# Nanobody design against ribosomal protein bL21

Target, large ribosomal subunit protein bL21: MYAVFQSGGKQHRVAEGQTVRLEKIEVAPGESVEFGDILMVSNGEDVKIGTPFVSGGKVTAEVVTHGRGEKVKIVKFRRRKHSRTQMGHRQWFTEVKITGISA

Starting nanobody: QVQLQESGGGSVQAGGSLTLSCAASGYIDEKWNMGWFRQAPGKENEGVAAIYRKFGALTYADSVKGRFTISRDNAKDTVYLRMNSLKPEDTAIYYCASSRNLLPRSGDADYWGQGTQVTVSS

The predicted pose of the binder on its target:
Amino acid sequence: MYAVFQSGGKQHRVAEGQTVRLEKIEVAPGESVEFGDILMVSNGEDVKIGTPFVSGGKVTAEVVTHGRGEKVKIVKFRRRKHSRTQMGHRQWFTEVKITGISA
Amino acid sequence: QVQLQESGGGSVQAGGSLTLSCAASGYIDEKWNMGWFRQAPGKENEGVAAIYRKFGALTYADSVKGRFTISRDNAKDTVYLRMNSLKPEDTAIYYCASSRNLLPRSGDADYWGQGTQVTVSS
């Protein structure tokens, strides 16, 4: 069973028990959150597609931790000088464990 | 400045239902989270439910899960708390709150309404 939900302008395909990194949500670790913007839910052969959201669709998760993501490497290439410049950019994330999917 | 106005409080018998409303005025964008807190006589302020608008995410206190539903009217700056299967222990002053920071258990927020009384009799 899996679902696709929308959060922070991004879509996430998840299954129960999976950990997922989301844009930081100011919720303490150990707290539960509920996502209601469910684009689809699949239970093997039974697939529900939202218009745009699945009515009664819900994904529940527990906040595991907050952190900063890995730096994104940026590579520059110059024709007259061959040089490689790497820059790191970090974004805060919230890691959640999916505890339930229902529709 | 954000101003919050609660409505919908009152008295009901146990098992009854009420819906609270919180109308917000002033500048509010998707970064402002809104929620409900309650304070019973002699008890600490307790977070009841919150909406994290940007994320489409909701939180509920364990004591109200399955009985209360928080929702938002996207066309209006109004947040609702539908309270079903009310119990005497739900008796409290209910406050609407708004903050950019998380509120569900801390009882801390940038803006507060004046509160609306909910009384549930046995």

Residues are numbered sequentially along each chain, not by an antibody scheme. The target site combined hydrophobic Ile25, Val27, Val33 and Phe35 with acidic Glu23, Glu26, Glu31, Glu34 and Asp37, alongside Ser7 and Gly8. The starting nanobody met it mainly through CDR2.

All structures and outcomes were computed, not measured, with each effect judged by comparing predicted interfaces. Each candidate mutated the working design, the best nanobody so far, and was compared with it.

## The middle of CDR2

Phe55 to Leu with Gly56 to Leu came out far behind in the prediction. Phe55 had rested against target Glu23, Lys24 and Ile25, while Gly56 skimmed target residues 34 to 37. The candidate could not be placed reliably, leaving no new contacts to interpret.

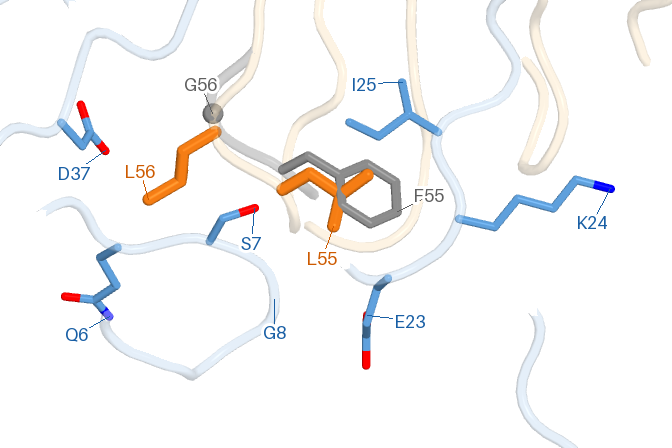
Phe55 to Leu and Gly56 to Leu, old side chains gray and new orange, with target Glu23, Ile25 and Asp37 in blue. These views use one predicted model apiece and draw its polar contacts as dashes; the text counts only contacts that most of the models share.

Pairing Phe55 to Leu with Leu58 to Gly was predicted to be harmless, though it was not kept. Backbone hydrogen bonds from position 55 to target Ser7 and from 58 to target Glu34 survived. Binder Lys54 lost its bond to target Gly8, while binder Arg72 gained a salt bridge to target Asp37. This tolerance of Leu55 suggested that Leu56 had caused the previous setback.

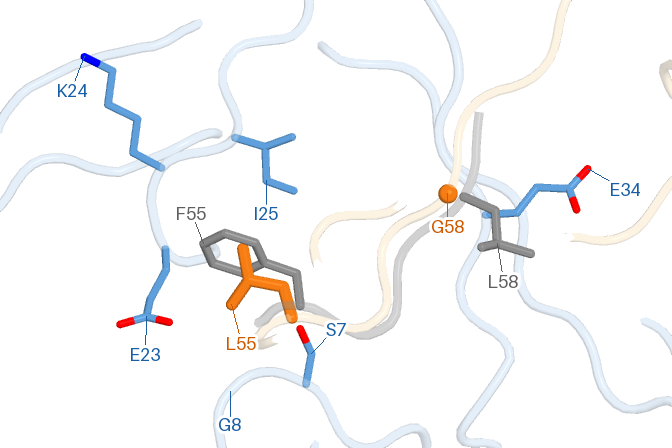
Phe55 to Leu and Leu58 to Gly, with target Ser7, Ile25 and Glu34.

Predicted affinity was lower with Phe55 to Asn and Leu58 to Gln. Swapping hydrophobic side chains for polar ones may have cost packing, but the modelled complex was too uncertain to tell.

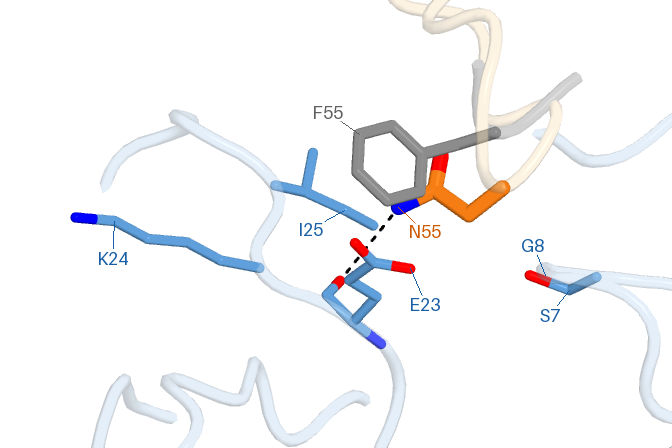
Phe55 to Asn, with target Glu23, Lys24 and Ile25.

Ala57 to Leu with Arg105 to Gln was expected to hurt badly. Ala57 had nestled against target Phe35, and Arg105 in CDR3 had formed a salt bridge with target Glu31. No dependable arrangement emerged, so both crowding and lost charge remained possible causes.

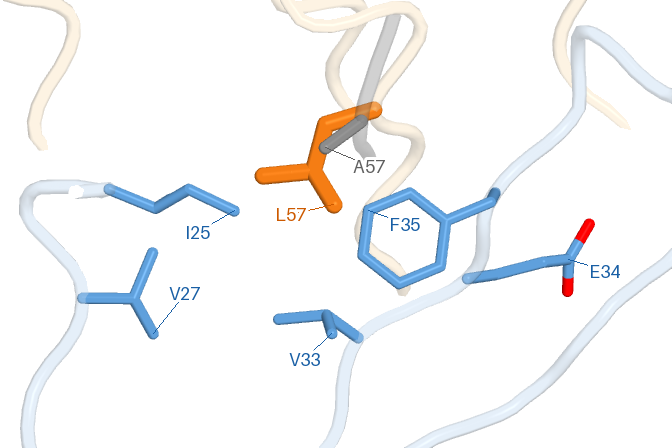
Ala57 to Leu, with target Ile25, Val33 and Phe35.

Phe55 to Gln with Leu58 to Met was predicted to boost binding greatly, and both entered the working design. Gln55 stayed against target Glu23 and Ile25 and added a hydrogen bond to the backbone of target Lys24, which a phenyl ring cannot make. Flexible Met58 kept its backbone bond and settled against target Glu34 and Phe35. Either mutation, or both, could explain the gain.

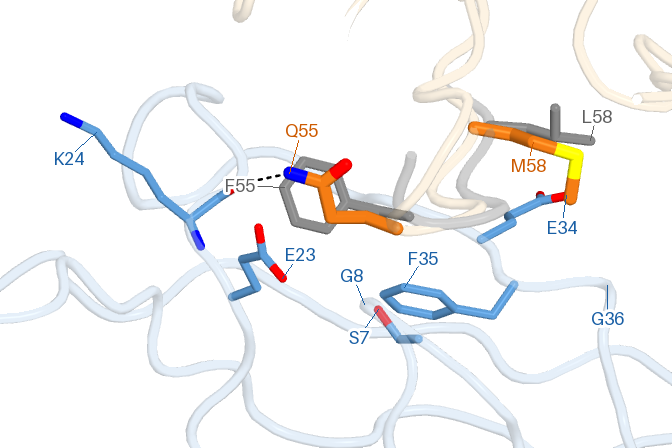
Phe55 to Gln and Leu58 to Met, with target Lys24, Glu34 and Phe35.

## CDR2 and the CDR3 rim

Lys54 to Tyr with Arg105 to Tyr came out level in the prediction and was set aside. Tyr54 gave up the salt bridge to target Glu23 but added a hydrogen bond to the backbone of target Gly8, perhaps an even trade. Position 105 had no stable contact in either design.

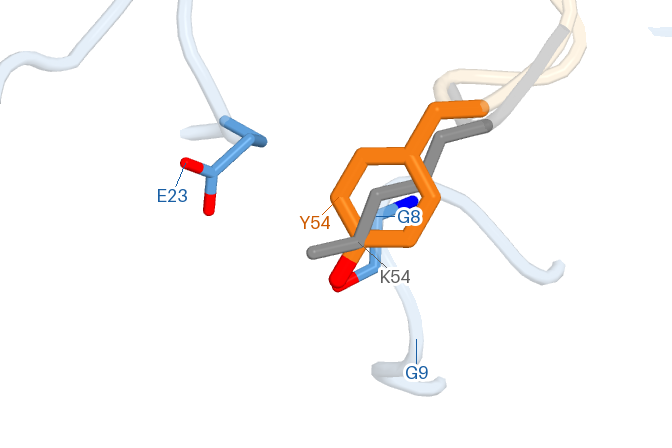
Lys54 to Tyr, with target Gly8 and Glu23.

With Ala57 to Thr and Leu102 to Ile, predicted affinity was much lower, and the nanobody's placement became uncertain. Ala57 had fitted against target Ile25 and Phe35, whereas Leu102 only grazed target Glu26. A branched, polar side chain in that hydrophobic spot seemed the likelier problem.

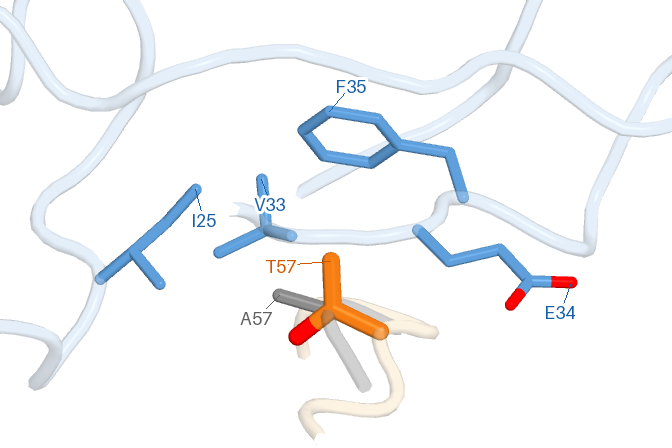
Ala57 to Thr, with target Ile25 and Phe35.

Lys54 to Ser with Gly56 to Asn was predicted to be very harmful. Short Ser54 lost both the salt bridge to target Glu23 and the backbone bond to target Gly8. Asn56 hydrogen-bonded to target Asp37, but neighboring binder residues Gln55 and Met58 lost some packing, suggesting a less snug loop.

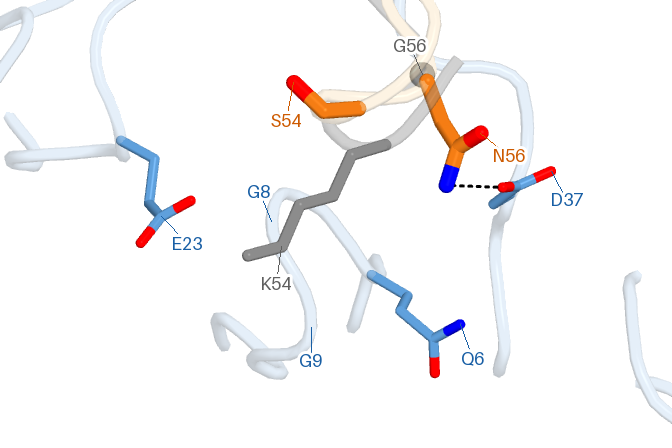
Lys54 to Ser and Gly56 to Asn, with target Gly8, Glu23 and Asp37.

The candidate carrying Leu102 to Asn and Arg105 to Tyr came out behind in the prediction. Position 102 still only brushed target Glu26, and Tyr105 scarcely reached target Glu31. These contacts did not explain the decline.

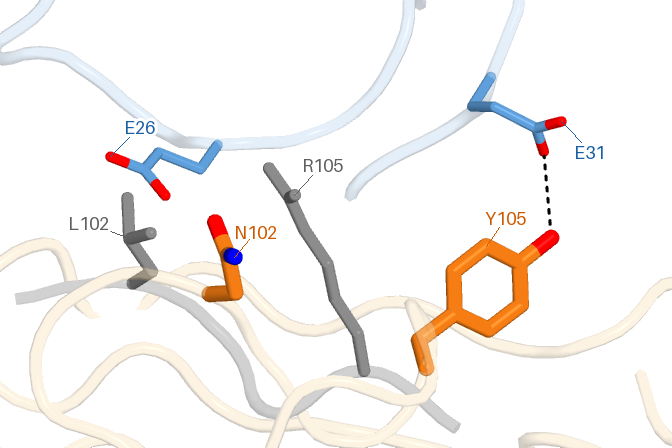
Leu102 to Asn and Arg105 to Tyr, with target Glu26 and Glu31 and the old binder overlaid on the new pose.

Gly56 to Glu with Met58 to Phe was predicted to diminish binding sharply. Glu56 reached target Ser7 and Gly8, but the nanobody shifted, and its Lys54 lost the bonds to target Gly8 and Glu23. Phe58 lacked methionine's contact with target Phe35. Added bulk, or negative charge near an acidic surface, may have displaced the loop.

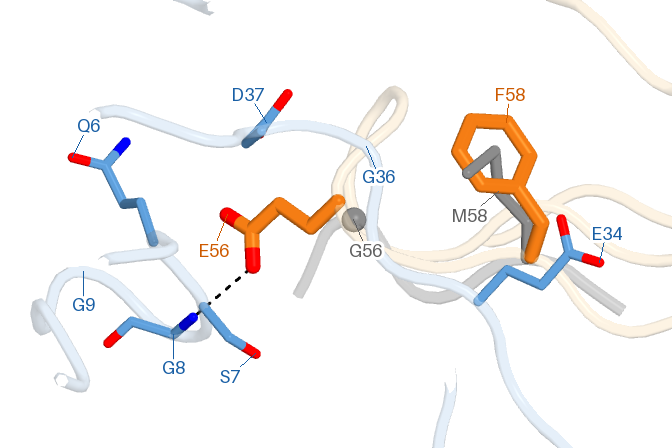
Gly56 to Glu and Met58 to Phe, with target Ser7, Gly8 and Glu34.

Lys54 to Arg, on its own, was expected to help and joined the working design. Arginine preserved the salt bridge to target Glu23 and the backbone pairing with target Gly8, and made a further hydrogen bond to that glycine's backbone. Its guanidinium group apparently combined what lysine and tyrosine had each offered, although binder Met58 lost contact with target Phe35.

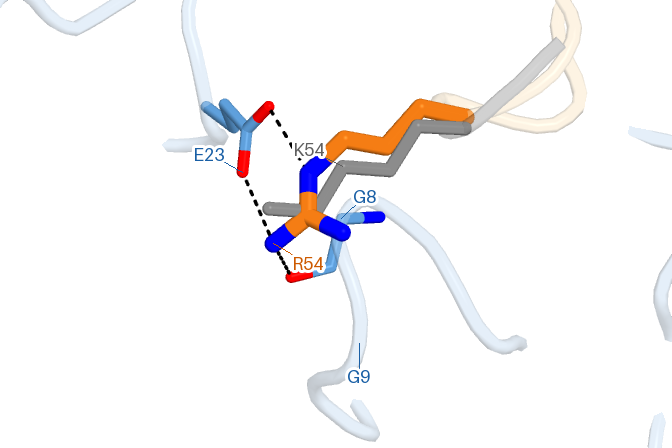
Lys54 to Arg, with target Gly8 and Glu23.

## Around target Glu26 and Asp37

Tyr52 to Met with Pro104 to Leu left predicted affinity about the same and was not adopted. Met52 lay against target Ile25 and Glu26, but lost tyrosine's contact with target Val27 and its hydrogen bond to the Glu26 backbone. Leu104 made no lasting contact. Gains elsewhere, including a salt bridge from binder Arg72 to target Asp37, may have compensated.

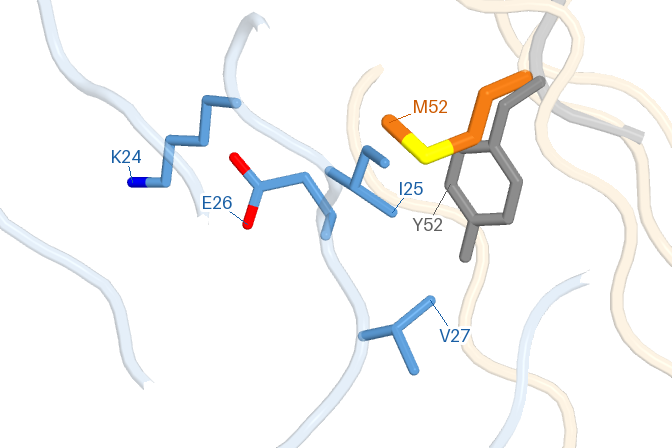
Tyr52 to Met, with target Ile25, Glu26 and Val27.

Ala57 to Leu with Leu103 to Ala fell far behind in the prediction. Leu57 added contact with target Val33, yet binder Tyr52 lost its hydrogen bond to target Glu26. Position 103 remained peripheral. As with the earlier replacements of Ala57, a larger side chain may have disturbed how the loop sat.

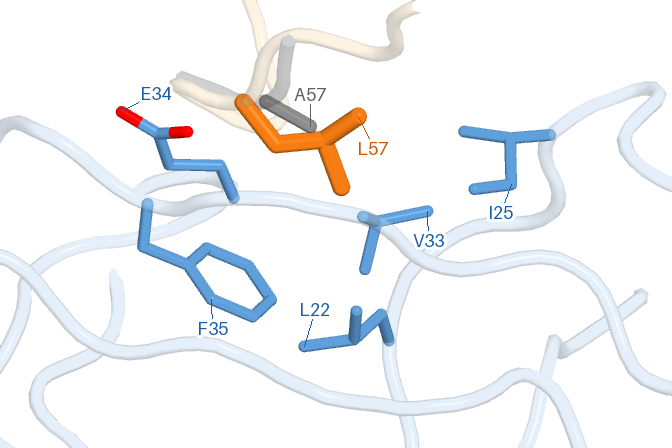
Ala57 to Leu, with target Ile25, Val33 and Phe35.

Gly56 to Tyr with Asn101 to Tyr was expected to hurt severely. The rings leaned on target Asp37 and Glu26, respectively, where the old residues had hardly made contact. That alone did not explain the loss, though the loop may have needed glycine's small size or backbone freedom.

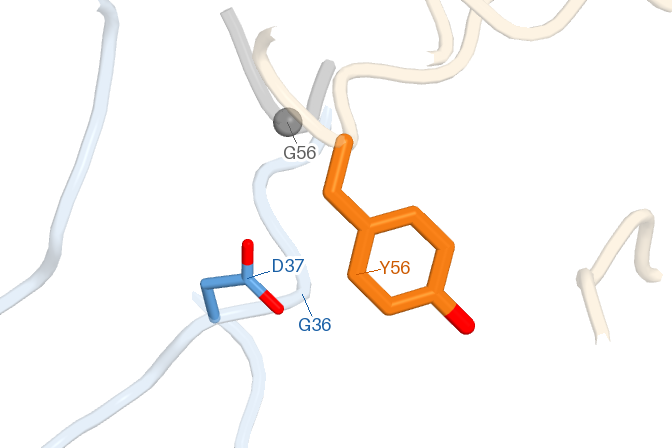
Gly56 to Tyr, with target Gly36 and Asp37.

Predicted affinity dropped steeply with Gly56 to Phe and Arg105 to Tyr. Phe56 met target Asp37, while binder Arg54 lost its extra bond to target Gly8. Tyr105 also lacked the salt bridge to target Glu31 that Arg105 made in this working design. Tyr105 had been tolerated in one earlier pairing, making position 56 the stronger suspect.

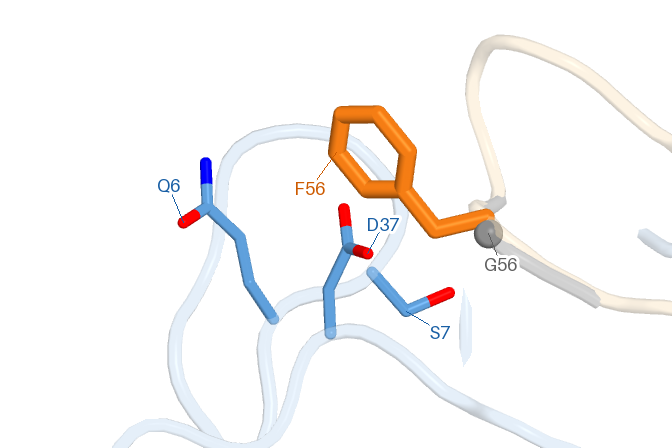
Gly56 to Phe, with target Gln6, Ser7 and Asp37.

## Beside and along the target strand

Mutating binder Met34 to Ile and Arg53 to Ile was predicted to be helpful, and both were carried forward. Neither position, in CDR1 and CDR2 respectively, touched the target consistently before or after. Binder Thr59 exchanged contact with target Val33 for a hydrogen bond to the backbone of target Ser32, so the benefit was presumably indirect.

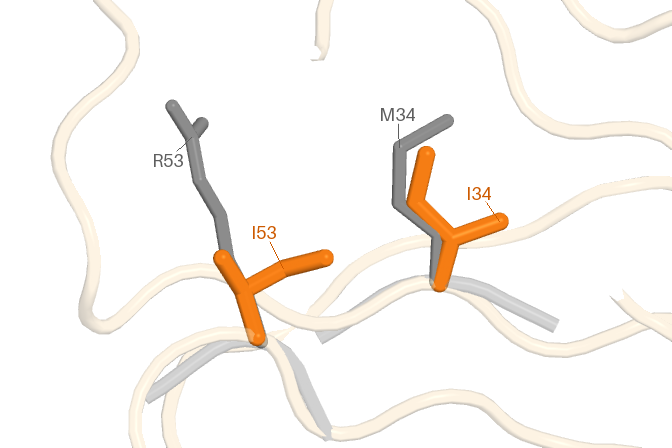
Binder Met34 to Ile and Arg53 to Ile, with no target residue close enough to draw.

Met58 to Ile with Leu103 to Asp was predicted to diminish binding. Branched Ile58 kept the backbone bond to target Glu34 but no longer packed against that residue. Asp103 brought a negative charge close to target Glu26. Lost packing and repulsion could both have contributed.

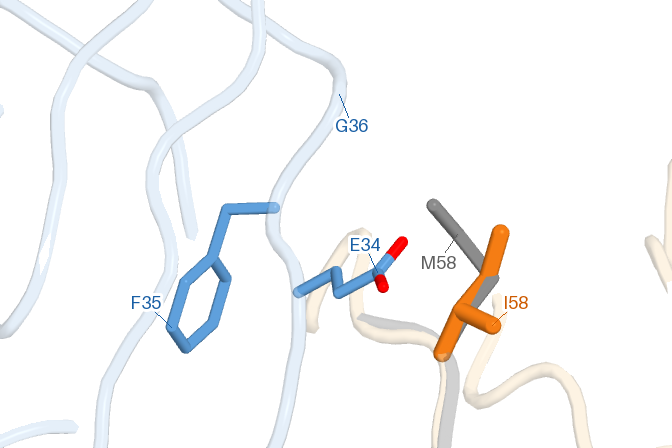
Met58 to Ile, with target Glu34, Phe35 and Gly36.

## The whole interface

The best design combined Met34 to Ile, Arg53 to Ile, Lys54 to Arg, Phe55 to Gln and Leu58 to Met. It came out far ahead of the start in the prediction, with a confidently modelled interface.

Final nanobody: QVQLQESGGGSVQAGGSLTLSCAASGYIDEKWNIGWFRQAPGKENEGVAAIYIRQGAMTYADSVKGRFTISRDNAKDTVYLRMNSLKPEDTAIYYCASSRNLLPRSGDADYWGQGTQVTVSS

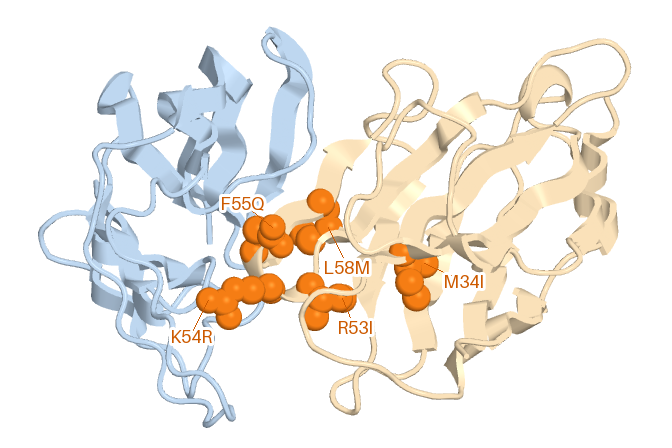
The final complex, target pale blue and binder pale orange, with side chains that differ from the start as orange spheres.

The predictions favored a CDR2 lying close enough to pair its backbone with target Gly8, Glu34 and Gly36. At binder position 54, they preferred arginine, which reached both target Glu23 and the Gly8 backbone. Gln55 and Met58 were favored together, combining a polar tip with flexible packing. Binder Tyr52 and Thr59 covered the hydrophobic patch around target Ile25 and Val27, while the binder's Ile34 and Ile53 pair appeared to help indirectly.

The predictions also favored keeping binder Gly56 and Ala57 small. Every candidate that enlarged either fell far behind, even when it gained contacts, although each also carried another mutation. More tentatively, they argued against a short side chain at binder position 54 and against negative charge near target Glu26.